# Fitting a helical minibinder to tubulin-specific chaperone A

A helical surface rich in charges of both signs is an awkward thing to bind. Its side chains are already well solvated, so a partner must repay the cost of displacing water by placing opposite charges accurately and covering the small nonpolar patches between them. Tubulin-specific chaperone A from Russulaceae posed this problem for a 68-residue minibinder.

Target sequence: MSDSAATRRQLKIKAGVVKRYQKELALYRTEVVENERKLRSFTDTAASTNEGESWDVRNAASLVRESENMVRDTTTRLERAAGELEDLLKSAKRNAELEQDPQLRNAETVLAAVSSA

Starting binder: DEIEILIEQLMEIVELMLMIIEAADEGDEELIEELIDELFFAIYKLLRAIRILIQQNRGKRRRRKRRR

Modelled complex:
Amino acid sequence: MSDSAATRRQLKIKAGVVKRYQKELALYRTEVVENERKLRSFTDTAASTNEGESWDVRNAASLVRESENMVRDTTTRLERAAGELEDLLKSAKRNAELEQDPQLRNAETVLAAVSSA
Amino acid sequence: DEIEILIEQLMEIVELMLMIIEAADEGDEELIEELIDELFFAIYKLLRAIRILIQQNRGKRRRRKRRR
């Protein structure tokens, strides 16, 4: 397999990984907000009904912590993947065969979207 | 919407498996290792989504029993 073909394939795959993590980070951030709302709602209901310890409150609190962990983990993975794509992009730009390659341009677009988000 | 999330996570797993097969055909050992790590994380995300759905159903059933 040629070095240019291997690099082109790696650009495509690594850009896809970065794009997926960026989308998922937004989803997990929304999940945190939703779980915090649920925790508040169940906490208010438990107080107004005087039912004592509530499984729903404990479960909602656990979901908040888990979704916060997902935000942290996905952020770390996005930063790592974006760095790897950036390094690969810099190397690919030194290859004359890849200078105008569509996968090189796609990688630039993906990295720009990460920075603007 | 929970079903759509599960479907998207399943689609990611399938896409990663196809990428691993392609990387294996090319002999790109470093890419294979990276994609396997991505695959394990994708599987974890699917299992997490399923566990959350199960816990939500348990909560609804417990609330109905306690209202008596």

All structures and changes in binding described here were predicted by computation; none was measured.

The binder's first helix lay against target R9 and R20, while its second ran from target I13, past Y21 and M70, to W55. Each design was made from the best one so far, called the reference, and compared with it. Substitutions were carried forward only when a design became the new reference.

## The central patch and its flanks

Design 1 made the substitution F41->W in the second helix, where phenylalanine had rested against target Y21, M70 and R77. The result was a predicted gain, and this became the reference. Tryptophan kept the same partners, while binder K45 shifted its packing from target M70 to E24. The larger ring probably covered the aromatic, methionine and arginine surfaces more fully.

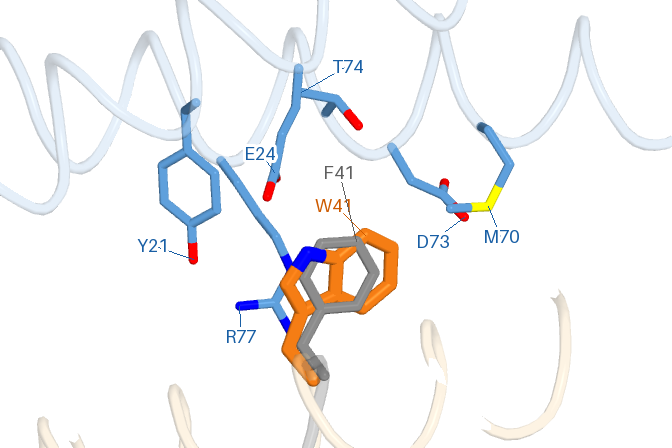
F41->W, with the old side chain in gray, the new one in orange, and target residues including Y21, M70 and R77 in blue. In every panel, a dashed line is a polar contact in that particular model; the text counts only contacts that most of the models share.

Design 2 combined E12->K, L35->K and I52->V. Binder E12 had formed a salt bridge with target R20, L35 had covered target I13, and I52 had grazed target E31 and L63. A predicted loss followed. V52 packed against target L63, but K12 had no stable partner and K35 only brushed the surface. Reversing a paired charge and putting lysine on a nonpolar patch were both plausible costs.

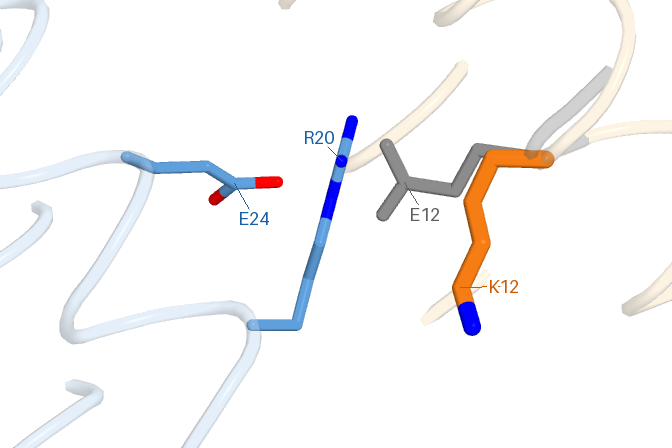
E12->K beside target R20 and E24.

Design 3 carried L35->M, K45->M and Q55->E. The leucine had touched target I13, the lysine had paired with target E24, and the glutamine had skimmed target W55, N59 and L63. The predicted loss was large. M35 preserved its contact and E55 remained peripheral. M45 lay against target E24 and Y28 but offered no charge, making the missing salt bridge the likeliest explanation.

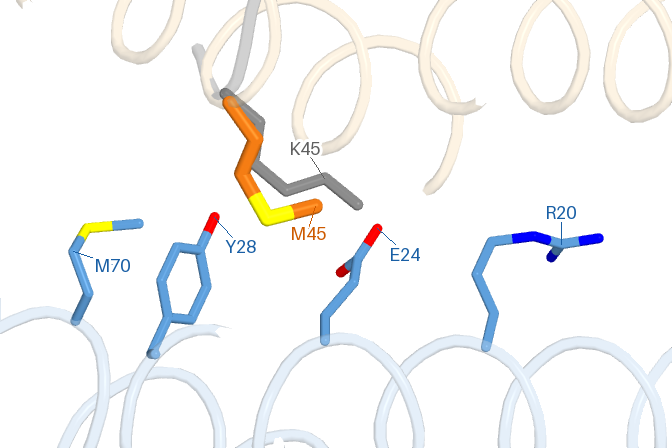
K45->M near target E24, Y28 and M70.

## Around the rim of the interface

Design 4 introduced I20->V at a first-helix position with no lasting target contact. Predicted binding was essentially unchanged, and the reference stayed. Valine found no partner either, so the missing methyl group apparently mattered little.

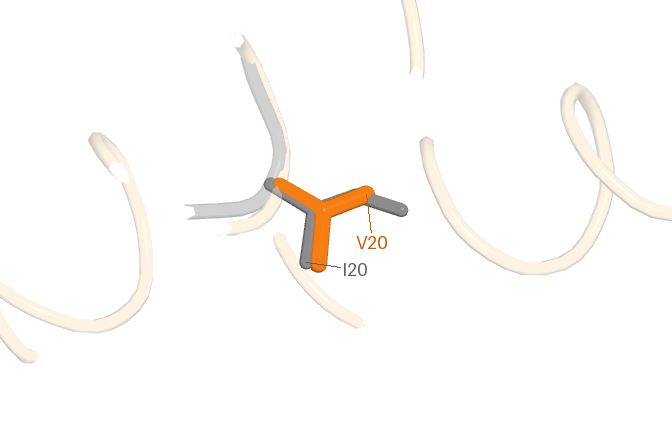
I20->V, with no target residue near enough to be drawn.

In design 5, E15->Y, L31->Y and R51->M replaced a glutamate without a steady partner, a leucine on target I13, and an arginine paired with target E66. This brought a large predicted loss. Y15 and M51 made no stable contact, Y31 only grazed target R9, Q10 and I13, and binder D28 lost its hydrogen bond to target Q10. Poorer packing near the binder's loop and the lost charge pair may both have contributed.

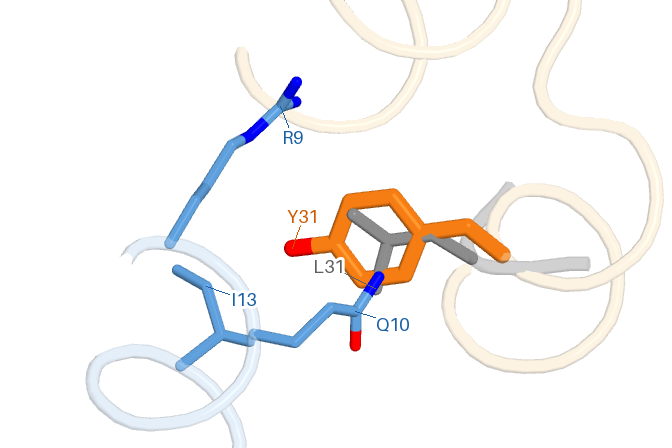
L31->Y beside target R9, Q10 and I13.

Design 6 tested I52->W alone, where isoleucine had lightly touched target E31 and L63. A large loss was predicted. Tryptophan packed against both residues, so the contacts did not explain the result. The bulky ring may have crowded the helices or shielded target E31 from water.

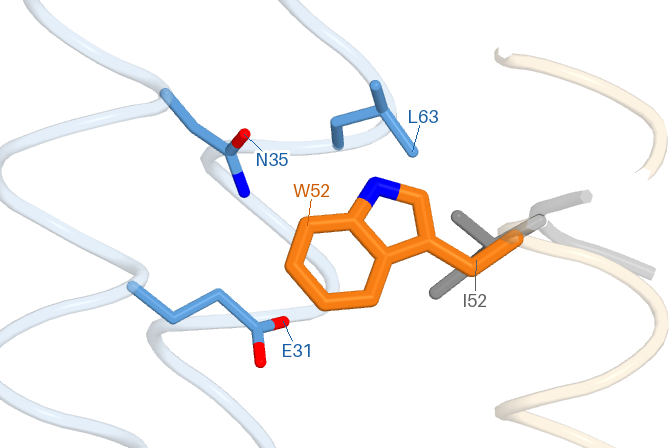
I52->W among target E31, N35 and L63.

## The second helix and its neighbors

Design 7 joined E38->D, K45->Y and R63->N. Binder E38 had touched target V17 and hydrogen-bonded to target Y21, K45 had paired with target E24, and R63 had engaged target F42 and D56. Together they gave a large predicted loss. D38 kept the hydrogen bond and Y45 packed against target E24, Y28 and M70, but N63 disengaged. Aromatic packing apparently could not make up for the lost salt bridges to target E24 and D56.

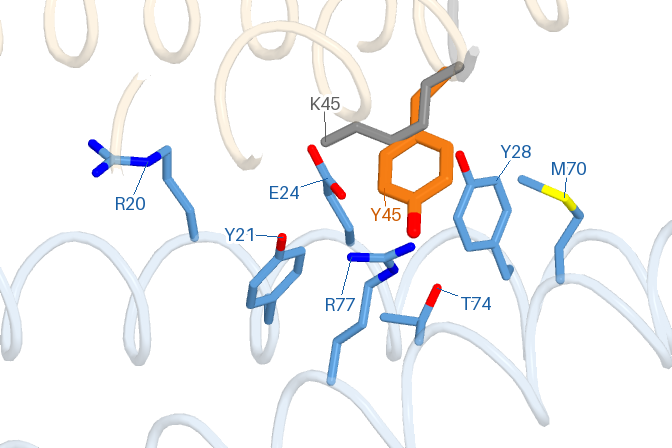
K45->Y near target Y21, E24, Y28 and M70.

Design 8 made E34->Q, W41->T and R63->Y. The original residues had respectively paired with target K14, covered the patch of target Y21, M70 and R77, and contacted target F42 and D56. The outcome was a large predicted loss, and the binder shifted position. Q34 hydrogen-bonded to target E84, T41 reached only target R77, and Y63 had no steady partner. Uncovering the central patch probably compounded the loss of salt bridges.

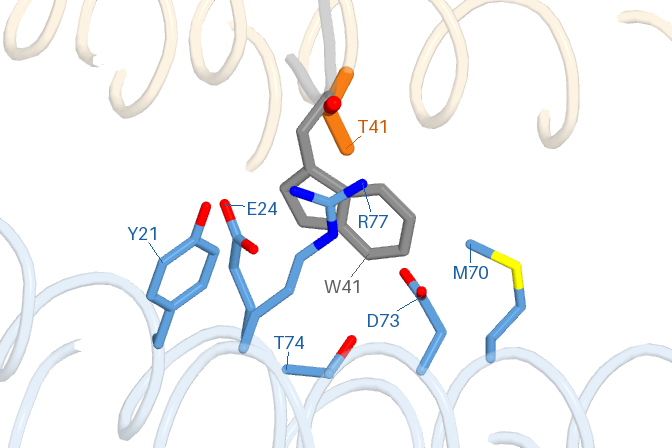
W41->T facing target Y21, M70 and R77.

Design 9 brought together L18->I, E26->P and K45->I. Binder L18 had no regular contact, whereas E26 and K45 had formed salt bridges with target R9 and E24, respectively. Predicted binding suffered a large loss. Neither I18 nor P26 engaged the target, and I45 barely reached it. Besides removing a charge, proline may have disturbed the end of the first helix.

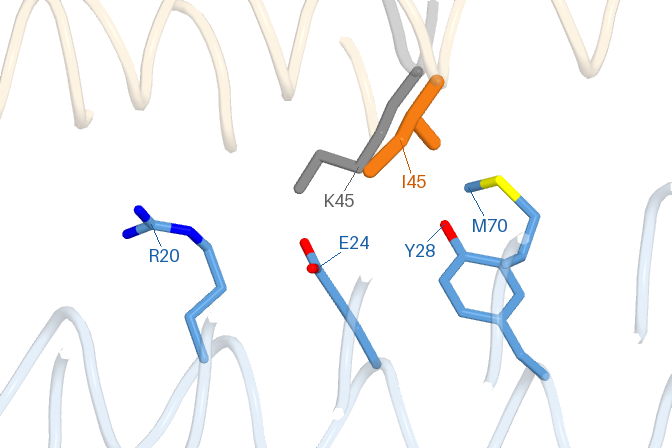
K45->I near target E24, Y28 and M70.

Design 10 contained E15->R, R48->M and R62->K. Binder E15 had lacked a stable partner, R48 had bridged target E31 and E66 while lying on M70, and R62 had rested on target W55. The predicted loss was large, and the binder could not be placed reliably. With no new contacts to interpret, losing the charge at position 48 was only a possible cause.

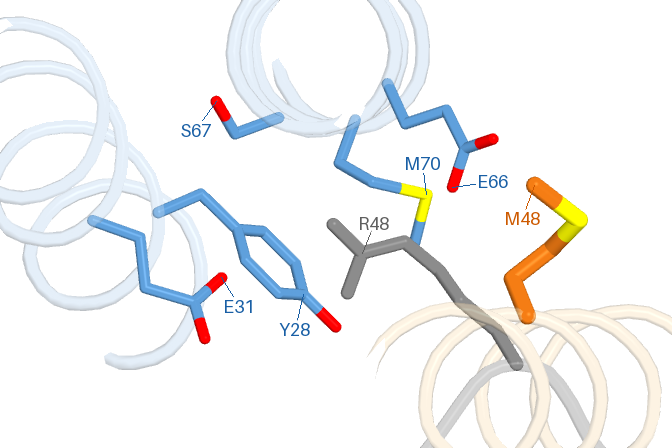
R48->M with target E31, E66 and M70.

## The surface around target R20 and Y21

Design 11 introduced E12->N, E38->N and R62->Q. Binder E12 had paired with target R20, E38 had contacted target V17 and Y21, and R62 had leaned on target W55. These amides produced a predicted loss. N38 retained the hydrogen bond without the packing, Q62 kept its contact, and N12 only skimmed target R20 and E24. Shorter, neutral replacements for the glutamates probably suited this surface less well.

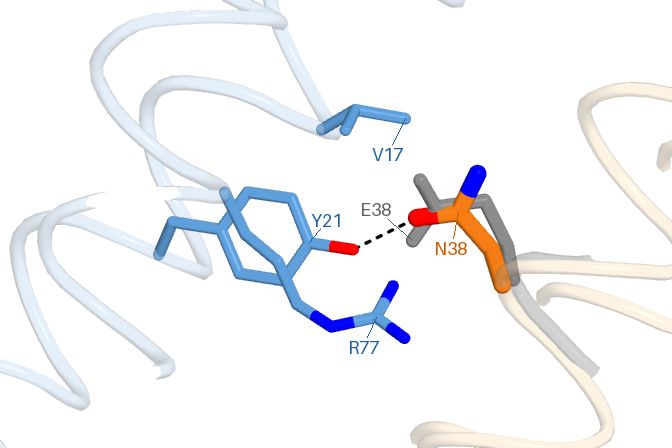
E38->N beside target V17, Y21 and R77.

Design 12 altered the first helix with I13->V, L16->D and L18->I, all at positions without steady target contacts. It yielded a predicted gain and became the reference, carrying all three forward. Binder V13 and I18 remained out of contact, while D16 formed a salt bridge with target R20. That pairing was the likeliest benefit, although it was not tested alone. Meanwhile, binder E38 lost its packing on target V17, as did W41 on target Y21.

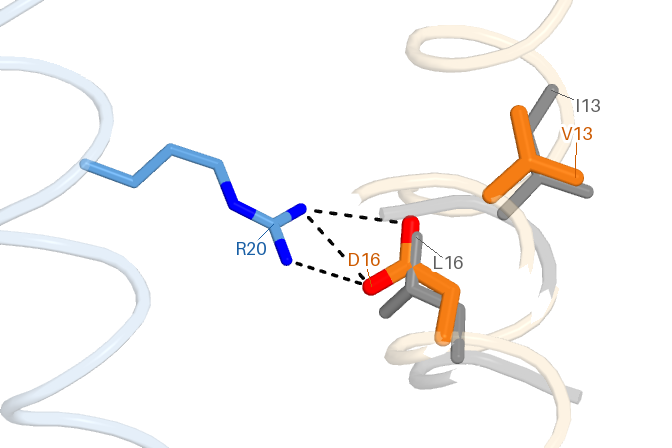
L16->D and I13->V, shown with target R20.

Design 13 applied E38->D, K45->R and I52->M. In the new reference, E38 had contacted target Y21, K45 target E24 and M70, and I52 target L63. A loss was predicted. Yet D38 added salt bridges to target R77 and R80, and R45 kept the one to target E24. These may have been outweighed by looser packing at M52 and by binder E12 and E15 losing their bridges to target R20.

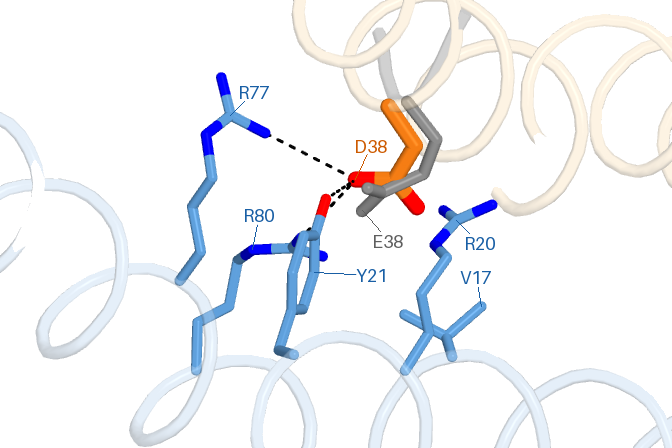
E38->D near target Y21, R77 and R80.

Design 14 combined E12->Q, A23->R and Y44->F. The glutamate had paired with target R20, the alanine had no regular partner, and the tyrosine had covered target M70. The combination registered a predicted loss. F44 preserved the packing, Q12 touched target R20 without a salt bridge, and R23 lay against target R9. Repulsion between these arginines and weaker pairing around target R20 were plausible causes.

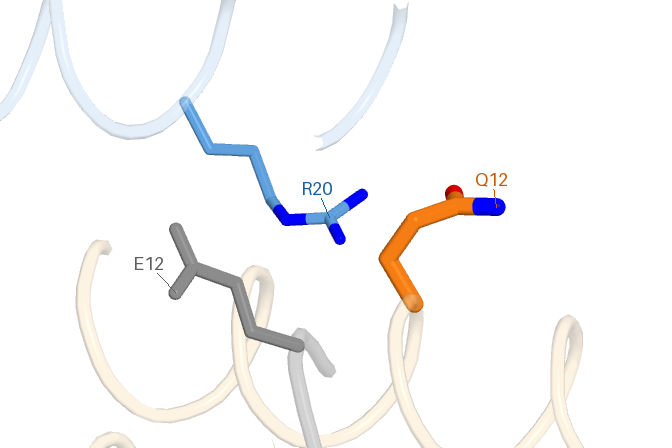
E12->Q beside target R20, with the old binder laid onto the new pose.

## Target M70 and the surrounding acids

Design 15 made E12->H, Y44->V and K45->H. Binder E12 and K45 had paired with target R20 and E24, respectively, and both Y44 and K45 had touched target M70. A large predicted loss resulted. H12 hydrogen-bonded to target E24 and H45 to target Y28, while V44 and W41 both lost touch with target M70. Mostly neutral histidines probably replaced the salt bridges poorly, and the methionine lost its aromatic cover.

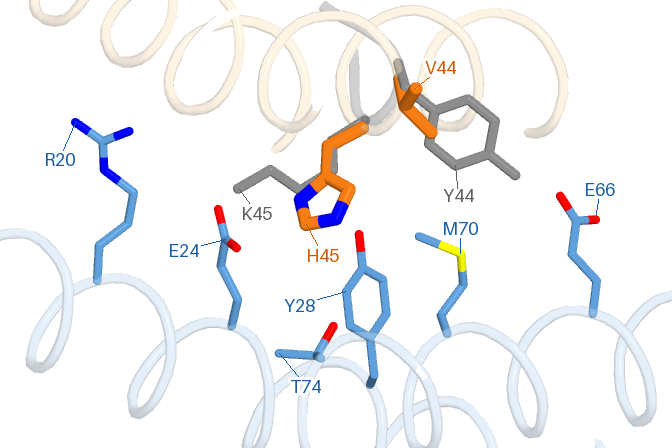
K45->H and Y44->V near target E24, Y28 and M70.

Design 16 carried D16->E, E26->Q and R48->A. The aspartate had paired with target R20, the glutamate had rested on target R9, and the arginine had spanned target E31, E66 and M70. The calculation returned a large predicted loss. E16 kept its salt bridge and Q26 grazed target R9, but A48 retained only target M70. Leaving the target's glutamates without this arginine was probably the main cost.

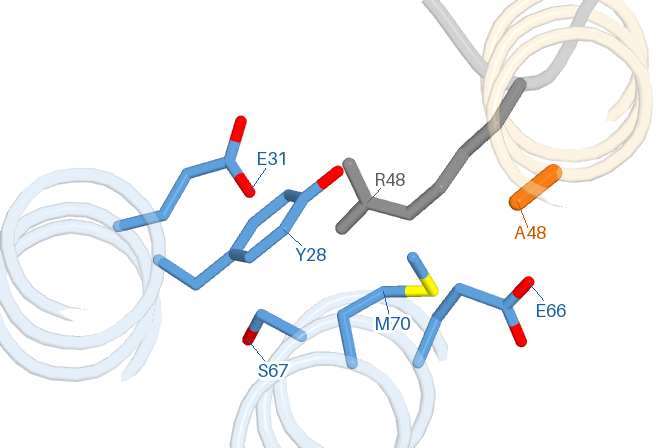
R48->A facing target E31, E66 and M70.

## Between target Y21 and R77

Design 17 isolated E38->D, where glutamate had both packed against and hydrogen-bonded to target Y21. On its own, this gave a predicted loss. Aspartate kept the hydrogen bond and gained a salt bridge to target R77, but lost the packing. Glutamate's extra methylene may have allowed better geometry, although packing by D38 had not rescued design 13.

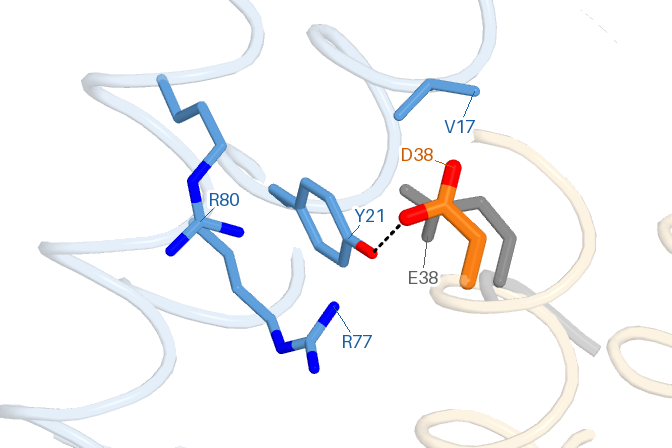
E38->D among target V17, Y21, R77 and R80.

Design 18 grouped E12->Q, I36->L and E38->D. The glutamates had engaged target R20 and Y21, respectively, and the isoleucine had no steady contact. The prediction was again a loss. L36 stayed out of contact, D38 behaved as in design 17, and Q12 traded its salt bridge for a hydrogen bond to target E24. Shortening residue 38 could have been enough to explain the outcome.

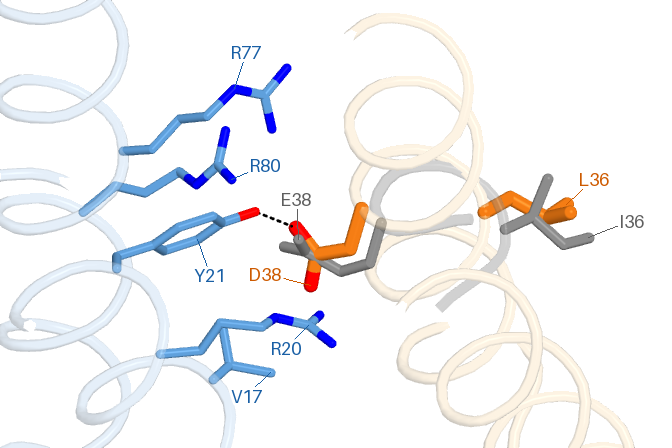
E38->D and I36->L, with target Y21, R77 and R80.

Design 19 combined E26->P, D37->E and E38->D. Binder E26 had touched target R9, D37 had bridged target R77 and R80, and E38 had contacted target Y21. Here the predicted loss was large. D38 kept its hydrogen bond, but P26 and E37 had no stable partners, and binder E12 let go of target R20. Proline may have distorted the first helix, while changing the acids' lengths probably misplaced their charges.

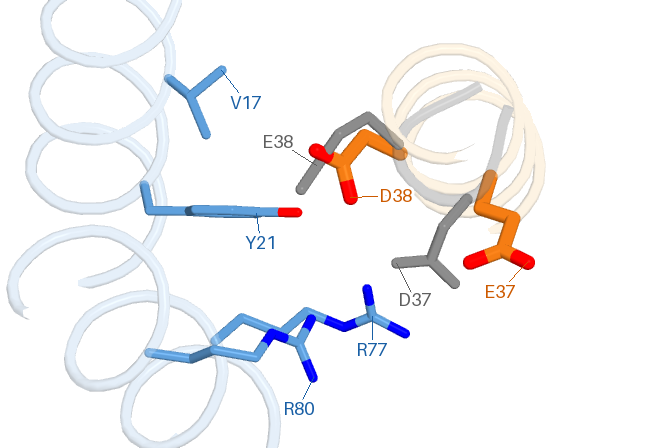
E38->D and D37->E near target Y21, R77 and R80.

## The whole interface

Design 12 was the best overall, carrying I13->V, L16->D, L18->I and F41->W. It showed a large predicted gain over the start, with a confidently modelled interface.

Final binder: DEIEILIEQLMEVVEDMIMIIEAADEGDEELIEELIDELFWAIYKLLRAIRILIQQNRGKRRRRKRRR

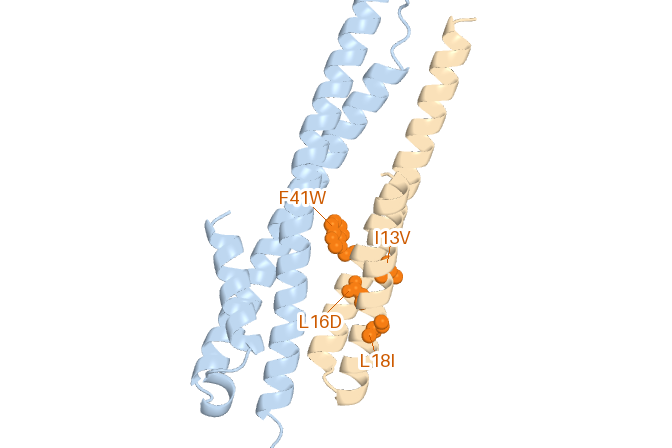
The final complex, with the target in pale blue, the binder in pale orange and side chains that differ from the start as orange spheres.

The predictions favored an aromatic center bordered by well-placed charges. On the binder, that meant tryptophan at 41 and an aromatic ring at 44 over target M70, lysine at 45 for target E24, and arginine at 48 for target E31 and E66. Acids at 12, 15 and 16 suited target R20. Length mattered as well as charge, with aspartate preferred at 37 for target R77 and R80, and glutamate at 38 for target Y21. Farther out, the favored design kept leucines at 31 and 35 on target I13, isoleucine at 52 on target L63, and arginine at 63 for target D56.

The predictions argued against neutralizing the paired charges, shrinking the central aromatics, placing tryptophan at 52 or proline at 26, and bringing a positive charge near target R9. Among these preferences, only those at 38, 41 and 52 were tested by single substitutions; the rest were inferred from modelled contacts and combined changes.